The target is a DUF1311 domain-containing protein from Gammaproteobacteria, and the binder is a 115-residue nanobody. Nothing here is measured experimentally: structures and binding effects are both computational predictions.

Target sequence: MRFLLVFNLVLMSFCAQAQEREIPEDCEVLEGWVTVWIDQVRQAREQIINLKMEGQAPDSDLESKYEYVKYESERFSKAFETRCNSQGFQAQN

Starting design: QLQLVESGGGLVQAGGSMRLSCAASRNIVNYLMGWHRQAPGKQRELVAKIKGTTTDYADSVKGRFTISRDNTKNTVYLQMNSLKVEDTAVYYCAAVDLDTGDDYWGQGTQVTVSS

Modelled complex:
Amino acid sequence: MRFLLVFNLVLMSFCAQAQEREIPEDCEVLEGWVTVWIDQVRQAREQIINLKMEGQAPDSDLESKYEYVKYESERFSKAFETRCNSQGFQAQN
Amino acid sequence: QLQLVESGGGLVQAGGSMRLSCAASRNIVNYLMGWHRQAPGKQRELVAKIKGTTTDYADSVKGRFTISRDNTKNTVYLQMNSLKVEDTAVYYCAAVDLDTGDDYWGQGTQVTVSS
Repeated sequence: MRFLLVFNLVLMSFCAQAQEREIPEDCEVLEGWVTVWIDQVRQAREQIINLKMEGQAPDSDLESKYEYVKYESERFSKAFETRCNSQGFQAQN
Repeated sequence: QLQLVESGGGLVQAGGSMRLSCAASRNIVNYLMGWHRQAPGKQRELVAKIKGTTTDYADSVKGRFTISRDNTKNTVYLQMNSLKVEDTAVYYCAAVDLDTGDDYWGQGTQVTVSS
């Protein structure tokens, strides 16, 4: 009984990690994704701003989308900065 | 943290004019600013908003109310003309940070329009 509970906890952890988008190794591809994520953050933020000025709150779906795209934007941008600065990609920007 | 303090409310006769002020504790350039009101027994409603130089108004106040801002004074104004009894409400200043989406509210100022 205790052995099955431990097995289920480990399985749930692996399933959560398997849902994360893989960061590409190619710096041109990675730069493209950084651009996509930054734009999606801007779009979600604009929706939240407009709702709040109307005196409304974003629903849970919009809040989850905003937090998700912020997380991915940070993760991909950090990878790009770490992997691609030494290859001269920041100089093209 | 942004703090907002409204002033300029009070008693005014129908047909009269009044100007509300909203003083901010810091620079407001990067905020969407607005005025809401809440009449007794009613839900709070957006009256006017301003982002940069772009303004928008509730239909009930178009042509009578004007929102403006002075970024050098960190102040937003609501000029209210041709006031009606139905404009009686507590008026709230609101701000939304354009970078974070965080919202901030003043404590409100009472406007009472007597017939």

Numbering runs sequentially along each chain and follows no antibody scheme. Mutations are always in the binder.

The starting design, the first incumbent, sits against a helical stretch of the target. Binder Leu32, Leu46, Lys49 and Val96 gather around target Met53, whose backbone hydrogen-bonds to binder His36. Val96 also rests on target Ile49 and Lys52, and binder Leu98 on Ile49. Salt bridges join binder Lys49 to target Glu54 and binder Asp103 to target Lys52. Binder Asp99 and Gly101 make backbone hydrogen bonds to target Arg45 and Lys52, respectively.

## Variant 1: Gly34Arg + Asp97Asn

Gly34 in CDR1 only grazes target Met53, as Asp97 in CDR3 does target Ile49. The variant is predicted to bind the target worse than the incumbent. It has no reliable placement on the target, so contacts cannot explain the loss, and neither mutation can be singled out.

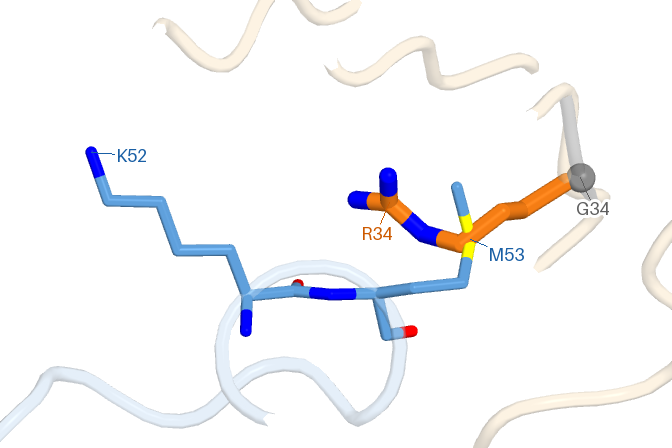
Gly34Arg overlaid on the incumbent's pose near target Lys52 and Met53, with the old residue gray, the new one orange and target residues blue. These views use one predicted model apiece and draw its polar contacts as dashes; the description keeps to bonds found in a majority of the models.

## Variant 2: Asp102Glu

Asp102 in CDR3 makes marginal contact with target Lys52. No effect on affinity is expected, and the incumbent stays. Glu102 keeps the charge and adds a methylene, yet remains just as peripheral, which probably explains the tie.

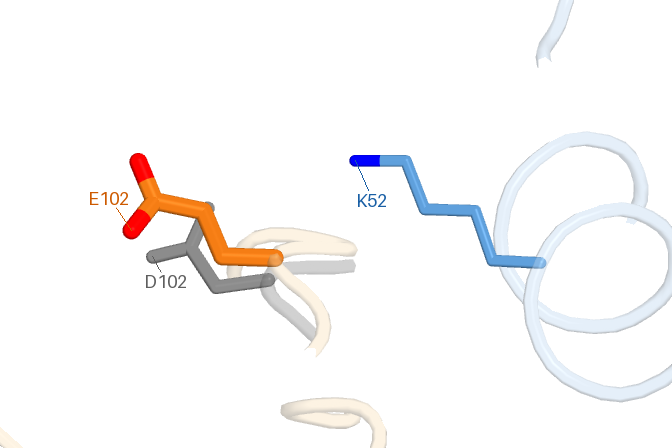
Asp102Glu beside target Lys52.

## Variant 3: Ala94Arg + Asp97Ile

In CDR3, Ala94 brushes target Met53 and Asp97 brushes target Ile49. By prediction, the pair may render the binder less potent at binding than the incumbent. No dependable bound structure emerges. A long arginine may not fit where alanine sits, but its effect cannot be separated from that of Asp97Ile.

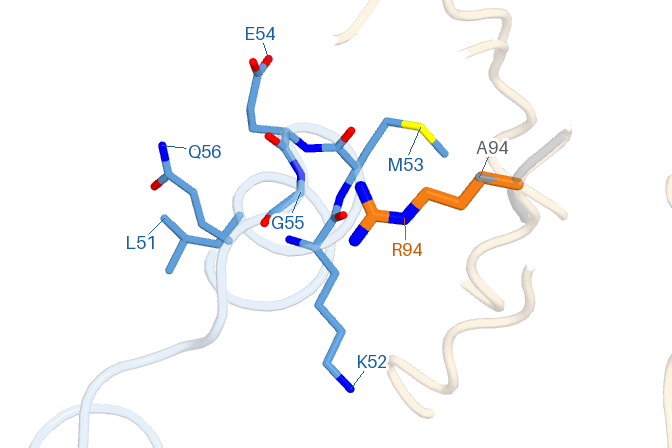
Ala94Arg overlaid on the incumbent's pose, with target Leu51 through Gln56.

## Variant 4: Gly34Lys

Gly34, at the fringe of target Met53, receives a long, positively charged side chain. Relative to the incumbent, Gly34Lys seems to disfavor complex formation in the calculation. Its position on the target is uncertain. Both variants with a long basic residue here lose ground, suggesting limited room or a poor setting for charge.

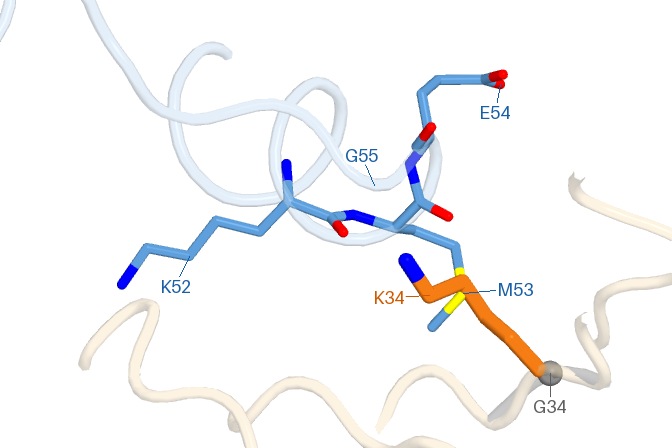
Gly34Lys overlaid on the incumbent's pose, with target Lys52 through Gly55.

## Variant 5: Asp103Gly

Asp103 in CDR3 lies against target Lys52 and forms a salt bridge with it. Taken alone, Asp103Gly may well bind less tightly than the incumbent, as modelled. The complex is too uncertain to read contacts from, but glycine has no carboxylate to offer the lysine, a likely cause.

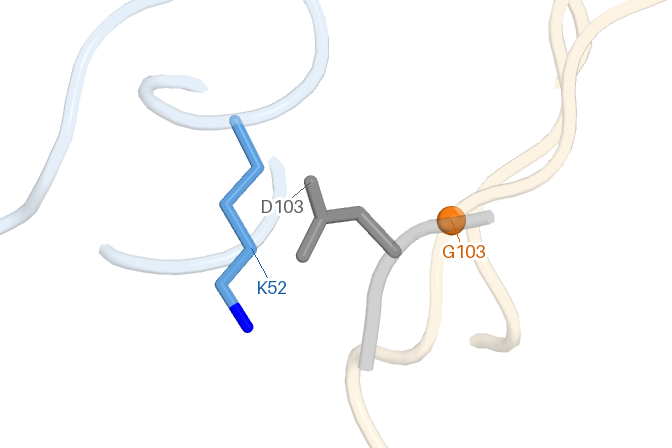
Asp103Gly beside target Lys52.

## Variant 6: Leu32Arg + Lys51Arg

Leu32 in CDR1 rests on target Met53, while Lys51 in CDR2 has no consistent target contact. The computed outcome is a gain in binding, and this variant becomes the incumbent.

Arg32 keeps the Met53 contact and adds a hydrogen bond to target Asn50, and Arg51 forms a salt bridge with target Glu46. Arginine plausibly suits this patch because its hydrocarbon stem can cover nonpolar surface while its tip reaches polar partners. Each mutation's share of the gain is unknown.

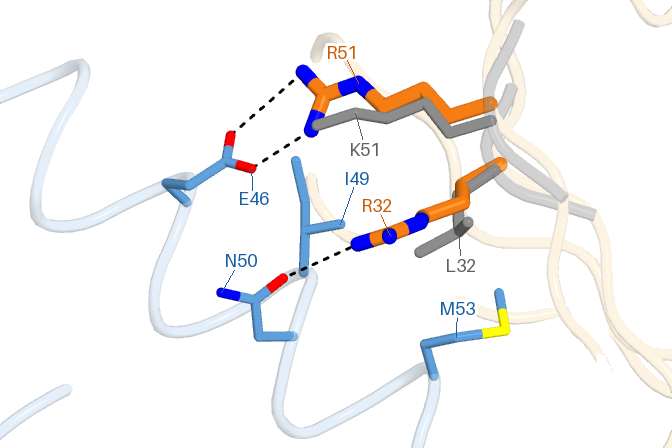
Leu32Arg + Lys51Arg with target Glu46, Ile49, Asn50 and Met53.

## Variant 7: Lys49Phe + Val96Ile

Lys49 in CDR2 lies along target Met53 and pairs with target Glu54. Val96 in CDR3 nestles among target Ile49, Lys52 and Met53. This variant is predicted to bind far worse than the incumbent, and no trustworthy pose results. Phenylalanine cannot make the salt bridge and isoleucine may crowd a snug site; either or both could be responsible.

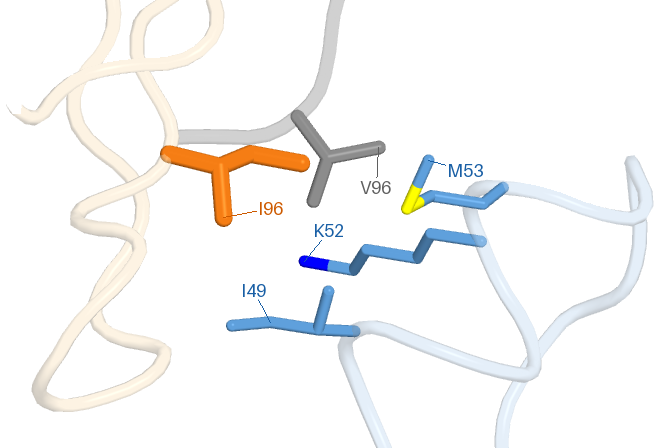
Val96Ile among target Ile49, Lys52 and Met53.

## Variant 8: Arg51Tyr

The incumbent's Arg51 pairs with target Glu46. The expected effect of Arg51Tyr on affinity is detrimental. Tyr51 finds no lasting partner, and binder Arg32 takes up a salt bridge with Glu46 instead. That apparently does not compensate, so a positive charge at position 51 may be useful near this acidic residue.

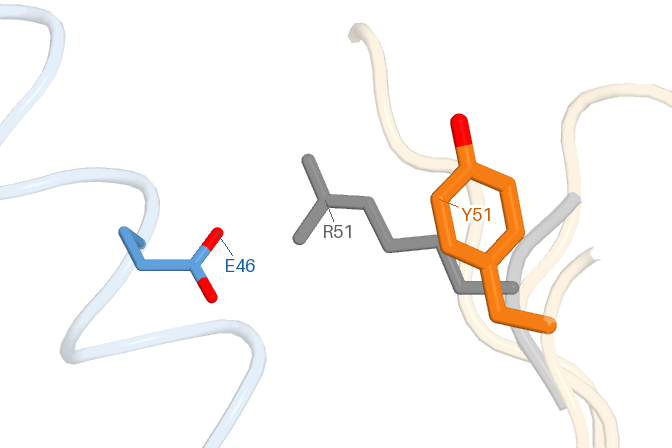
Arg51Tyr with target Glu46.

## Variant 9: Met33Phe + Val96Met

Met33 in CDR1 scarcely reaches target Met53, whereas Val96 sits against target Ile49, Lys52 and Met53. As computed, these mutations may make the nanobody a less potent binder than the incumbent.

Phe33 stays marginal and Met96 keeps valine's partners. Elsewhere, binder Thr100 gains a backbone hydrogen bond to target Tyr66, and binder Trp105 loses its contact with target Gly55. The added bulk may shift how the binder sits, though neither mutation is isolated.

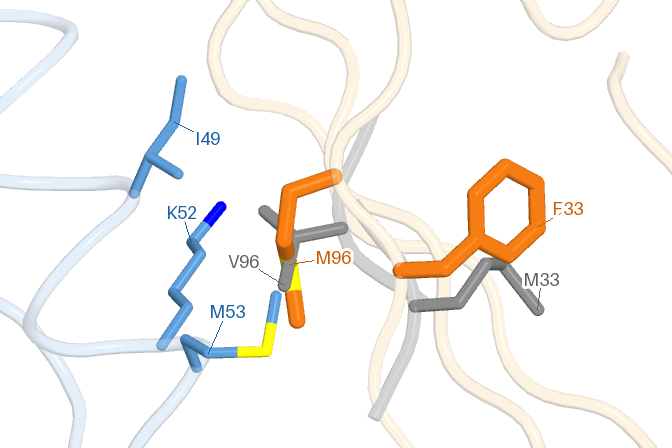
Met33Phe + Val96Met with target Ile49, Lys52 and Met53.

## Variant 10: Asp97Phe + Leu98Trp

Both CDR3 residues lie near target Ile49, with Asp97 skimming it and Leu98 resting on it. Relative to the incumbent, the pair is predicted to strongly disfavor complex formation. There is no convincing bound arrangement to inspect. Adjacent aromatic rings may be more than this loop can accommodate.

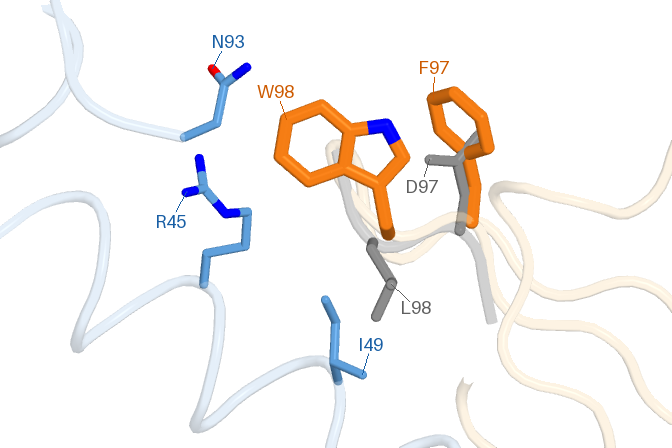
Asp97Phe + Leu98Trp with target Arg45, Ile49 and Asn93.

## Variant 11: Gly101Asp

Gly101 in CDR3 makes a backbone hydrogen bond to target Lys52. On its own, Gly101Asp may well bind far less tightly than the incumbent, according to the prediction. The variant cannot be placed reliably. One possibility is that the carboxylate is forced against nonpolar target surface, where shedding its water is costly.

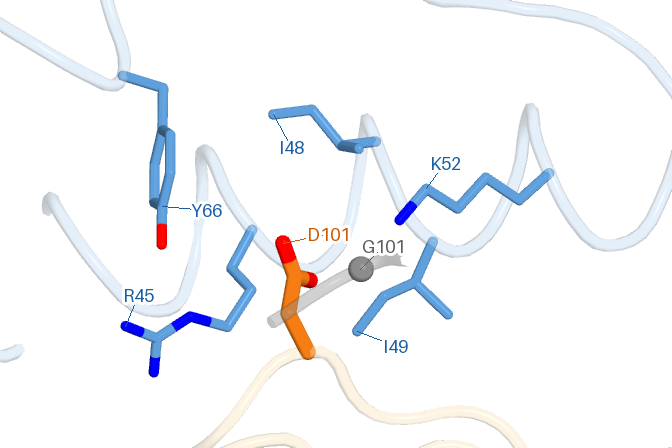
Gly101Asp with target Arg45, Ile48, Ile49, Lys52 and Tyr66.

## Variant 12: Asp103Asn

Asp103, the salt-bridge partner of target Lys52, becomes a neutral amide of similar size. The modelled outcome is a large loss of binding, with no well-defined complex. Since both glycine and the similarly shaped asparagine fall short of aspartate, the negative charge is probably what matters.

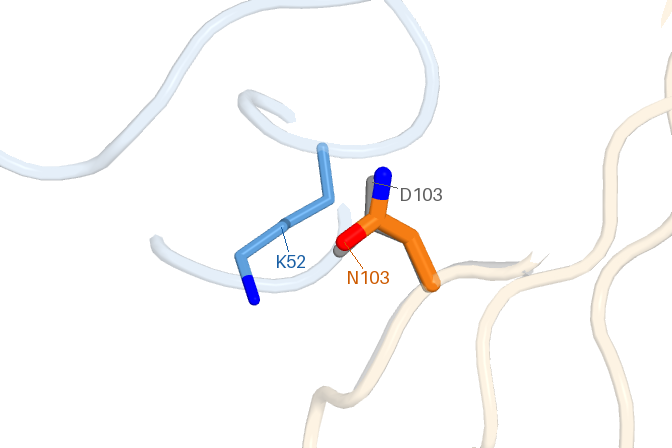
Asp103Asn overlaid on the incumbent's pose, beside target Lys52.

## Variant 13: Gly101Ala

Gly101, with its backbone hydrogen bond to target Lys52, gains a methyl group. The variant is predicted to bind the target better and becomes the incumbent, carrying Arg32 and Arg51 with it. Ala101 keeps the hydrogen bond and now rests against target Ile48. A small nonpolar group seems to fill a space that does not suit the larger, charged aspartate.

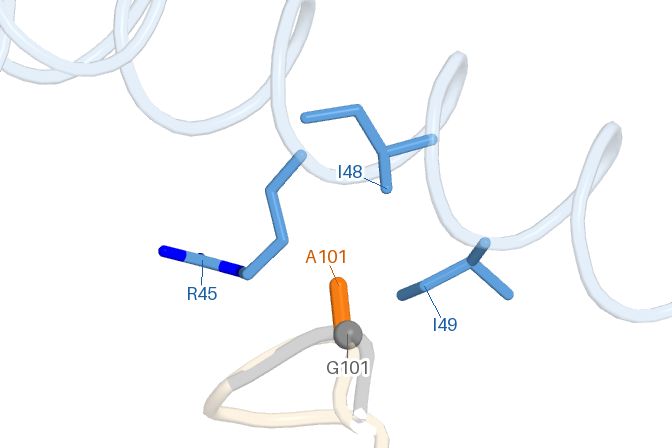
Gly101Ala with target Arg45, Ile48 and Ile49.

## Variant 14: Leu98Trp

In the incumbent, Leu98 leans on target Ile49 and makes a backbone hydrogen bond to target Arg45. The computed effect of Leu98Trp on affinity is detrimental. Trp98 retains the hydrogen bond but trades Ile49 for target Glu46. The bulky ring may be a poor neighbor for that carboxylate, which also pairs with binder Arg51.

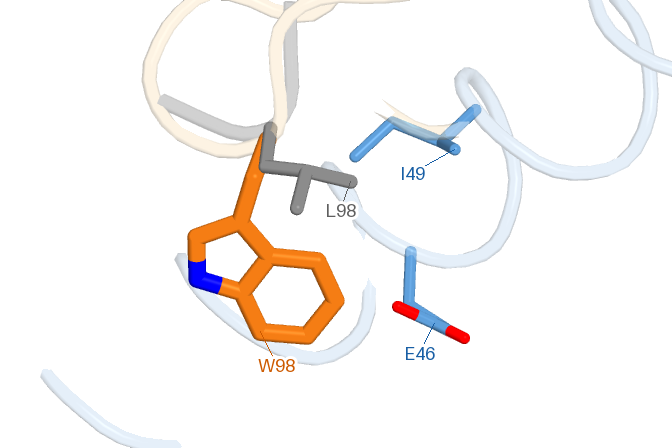
Leu98Trp with target Glu46 and Ile49.

## Variant 15: Asp97Ser

Asp97 has only glancing contact with target Ile49. Asp97Ser may leave the binder about as potent as the incumbent in predicted binding, and it is not carried forward. Ser97 is equally marginal. The charge here appears dispensable, although that does not show that larger residues would fit.

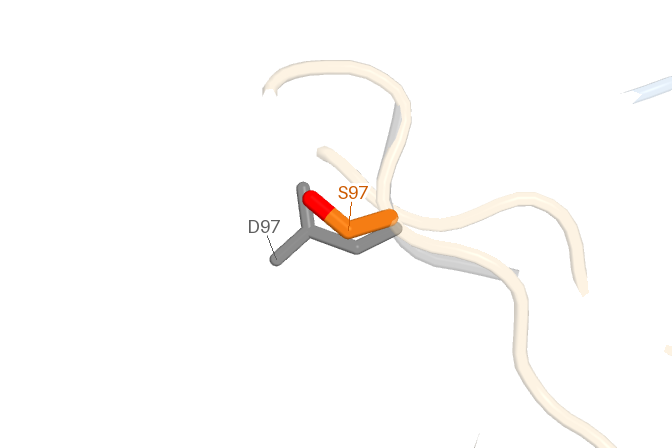
Asp97Ser, with no target residue close enough to be drawn.

## Variant 16: Leu98Asp

Leu98, which contacts target Ile49 and makes a backbone hydrogen bond to target Arg45, becomes acidic. Relative to the incumbent, Leu98Asp seems to favor complex formation in the calculation, and it is carried forward.

Asp98 keeps the hydrogen bond but leaves Ile49, which binder Arg32 and Ala101 now cover. Arg32 also takes over the salt bridge to target Glu46 from binder Arg51. A smaller residue may let these neighbors settle closer, consistent with the loss for tryptophan. Attraction to Arg45 could help too, though no salt bridge to it appears.

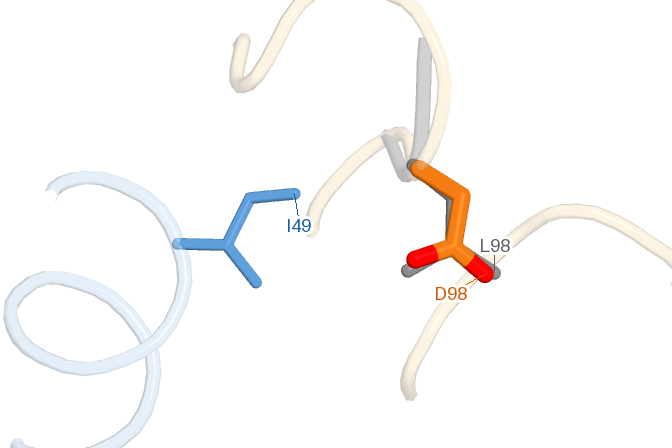
Leu98Asp beside target Ile49.

## Variant 17: Lys49Leu

Binder Lys49 lies on target Met53 and forms a salt bridge with target Glu54. Taken alone, Lys49Leu may well bind less tightly than the incumbent, as computed. Leu49 preserves the Met53 contact but cannot pair with Glu54, and binder Arg51 regains its bridge to target Glu46. Nonpolar contact alone appears insufficient at this position.

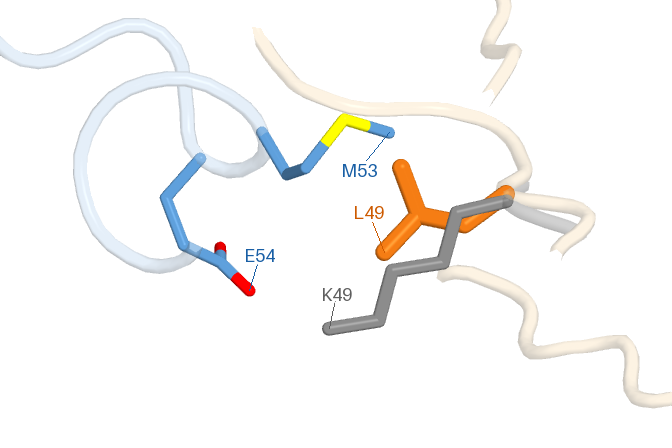
Lys49Leu with target Met53 and Glu54.

## Variant 18: Ala101Gly

Ala101 touches target Ile48 and Ile49 and makes a backbone hydrogen bond to target Lys52. The predicted outcome of Ala101Gly is a loss of binding, so alanine stays. Gly101 keeps the hydrogen bond but loses both isoleucines, supporting the inference that the methyl group contributes through nonpolar packing.

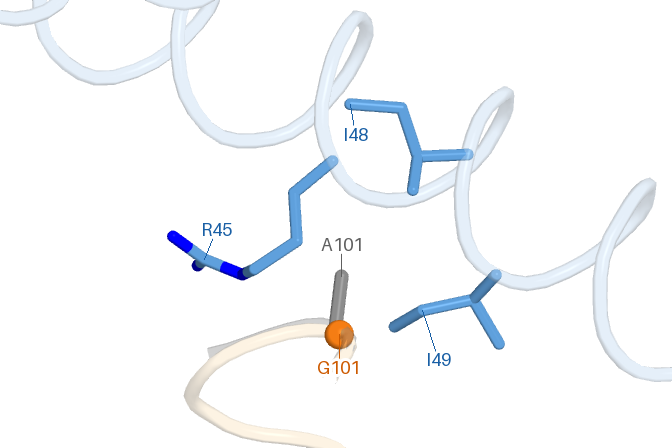
Ala101Gly with target Arg45, Ile48 and Ile49.

## The best design and what the target favors

The best design is variant 16, which differs from the start by Leu32Arg + Lys51Arg + Leu98Asp + Gly101Ala. It is predicted to bind far better than the starting design, and its interface is modelled with confidence.

Final design: QLQLVESGGGLVQAGGSMRLSCAASRNIVNYRMGWHRQAPGKQRELVAKIRGTTTDYADSVKGRFTISRDNTKNTVYLQMNSLKVEDTAVYYCAAVDDDTADDYWGQGTQVTVSS

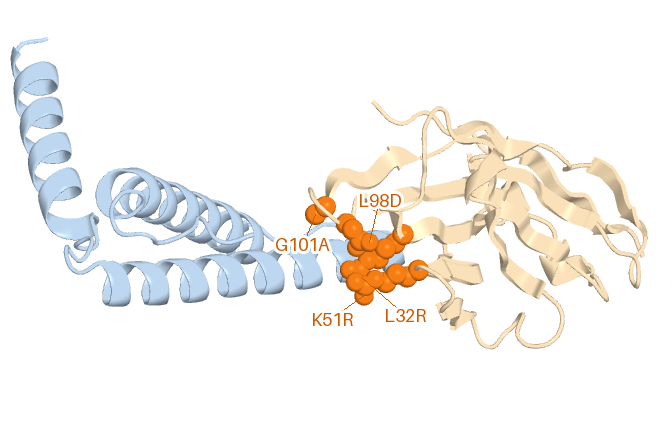
The whole final complex, with the target pale blue, the binder pale orange and the side chains that differ from the start as orange spheres.

The predictions favor a binder that covers the target's nonpolar Ile48, Ile49 and Met53 while pairing with the charges around them. Binder Val96 sits at the center, and Ala101 adds a small nonpolar contact alongside its backbone hydrogen bond. From the binder's framework, His36 hydrogen-bonds to the backbone of target Met53, and Trp105 rests on target Gly55.

Around that center, the favored side chains both pack and carry a complementary charge: binder Arg32 for target Glu46, binder Lys49 for target Glu54, and binder Asp103 for target Lys52. At binder position 98, which makes a backbone hydrogen bond to target Arg45, aspartate is preferred to leucine or tryptophan. At position 51, arginine is preferred to tyrosine, although its salt bridge is absent from the final design. The binder's Asp97 and Asp102 tolerate serine and glutamate, respectively.

The predictions argue against removing the charge at binder positions 49 or 103, placing aspartate at 101 or tryptophan at 98, and putting a long basic residue at 34. Larger residues at 94 and 96 also look unfavorable, though that evidence comes only from paired mutations.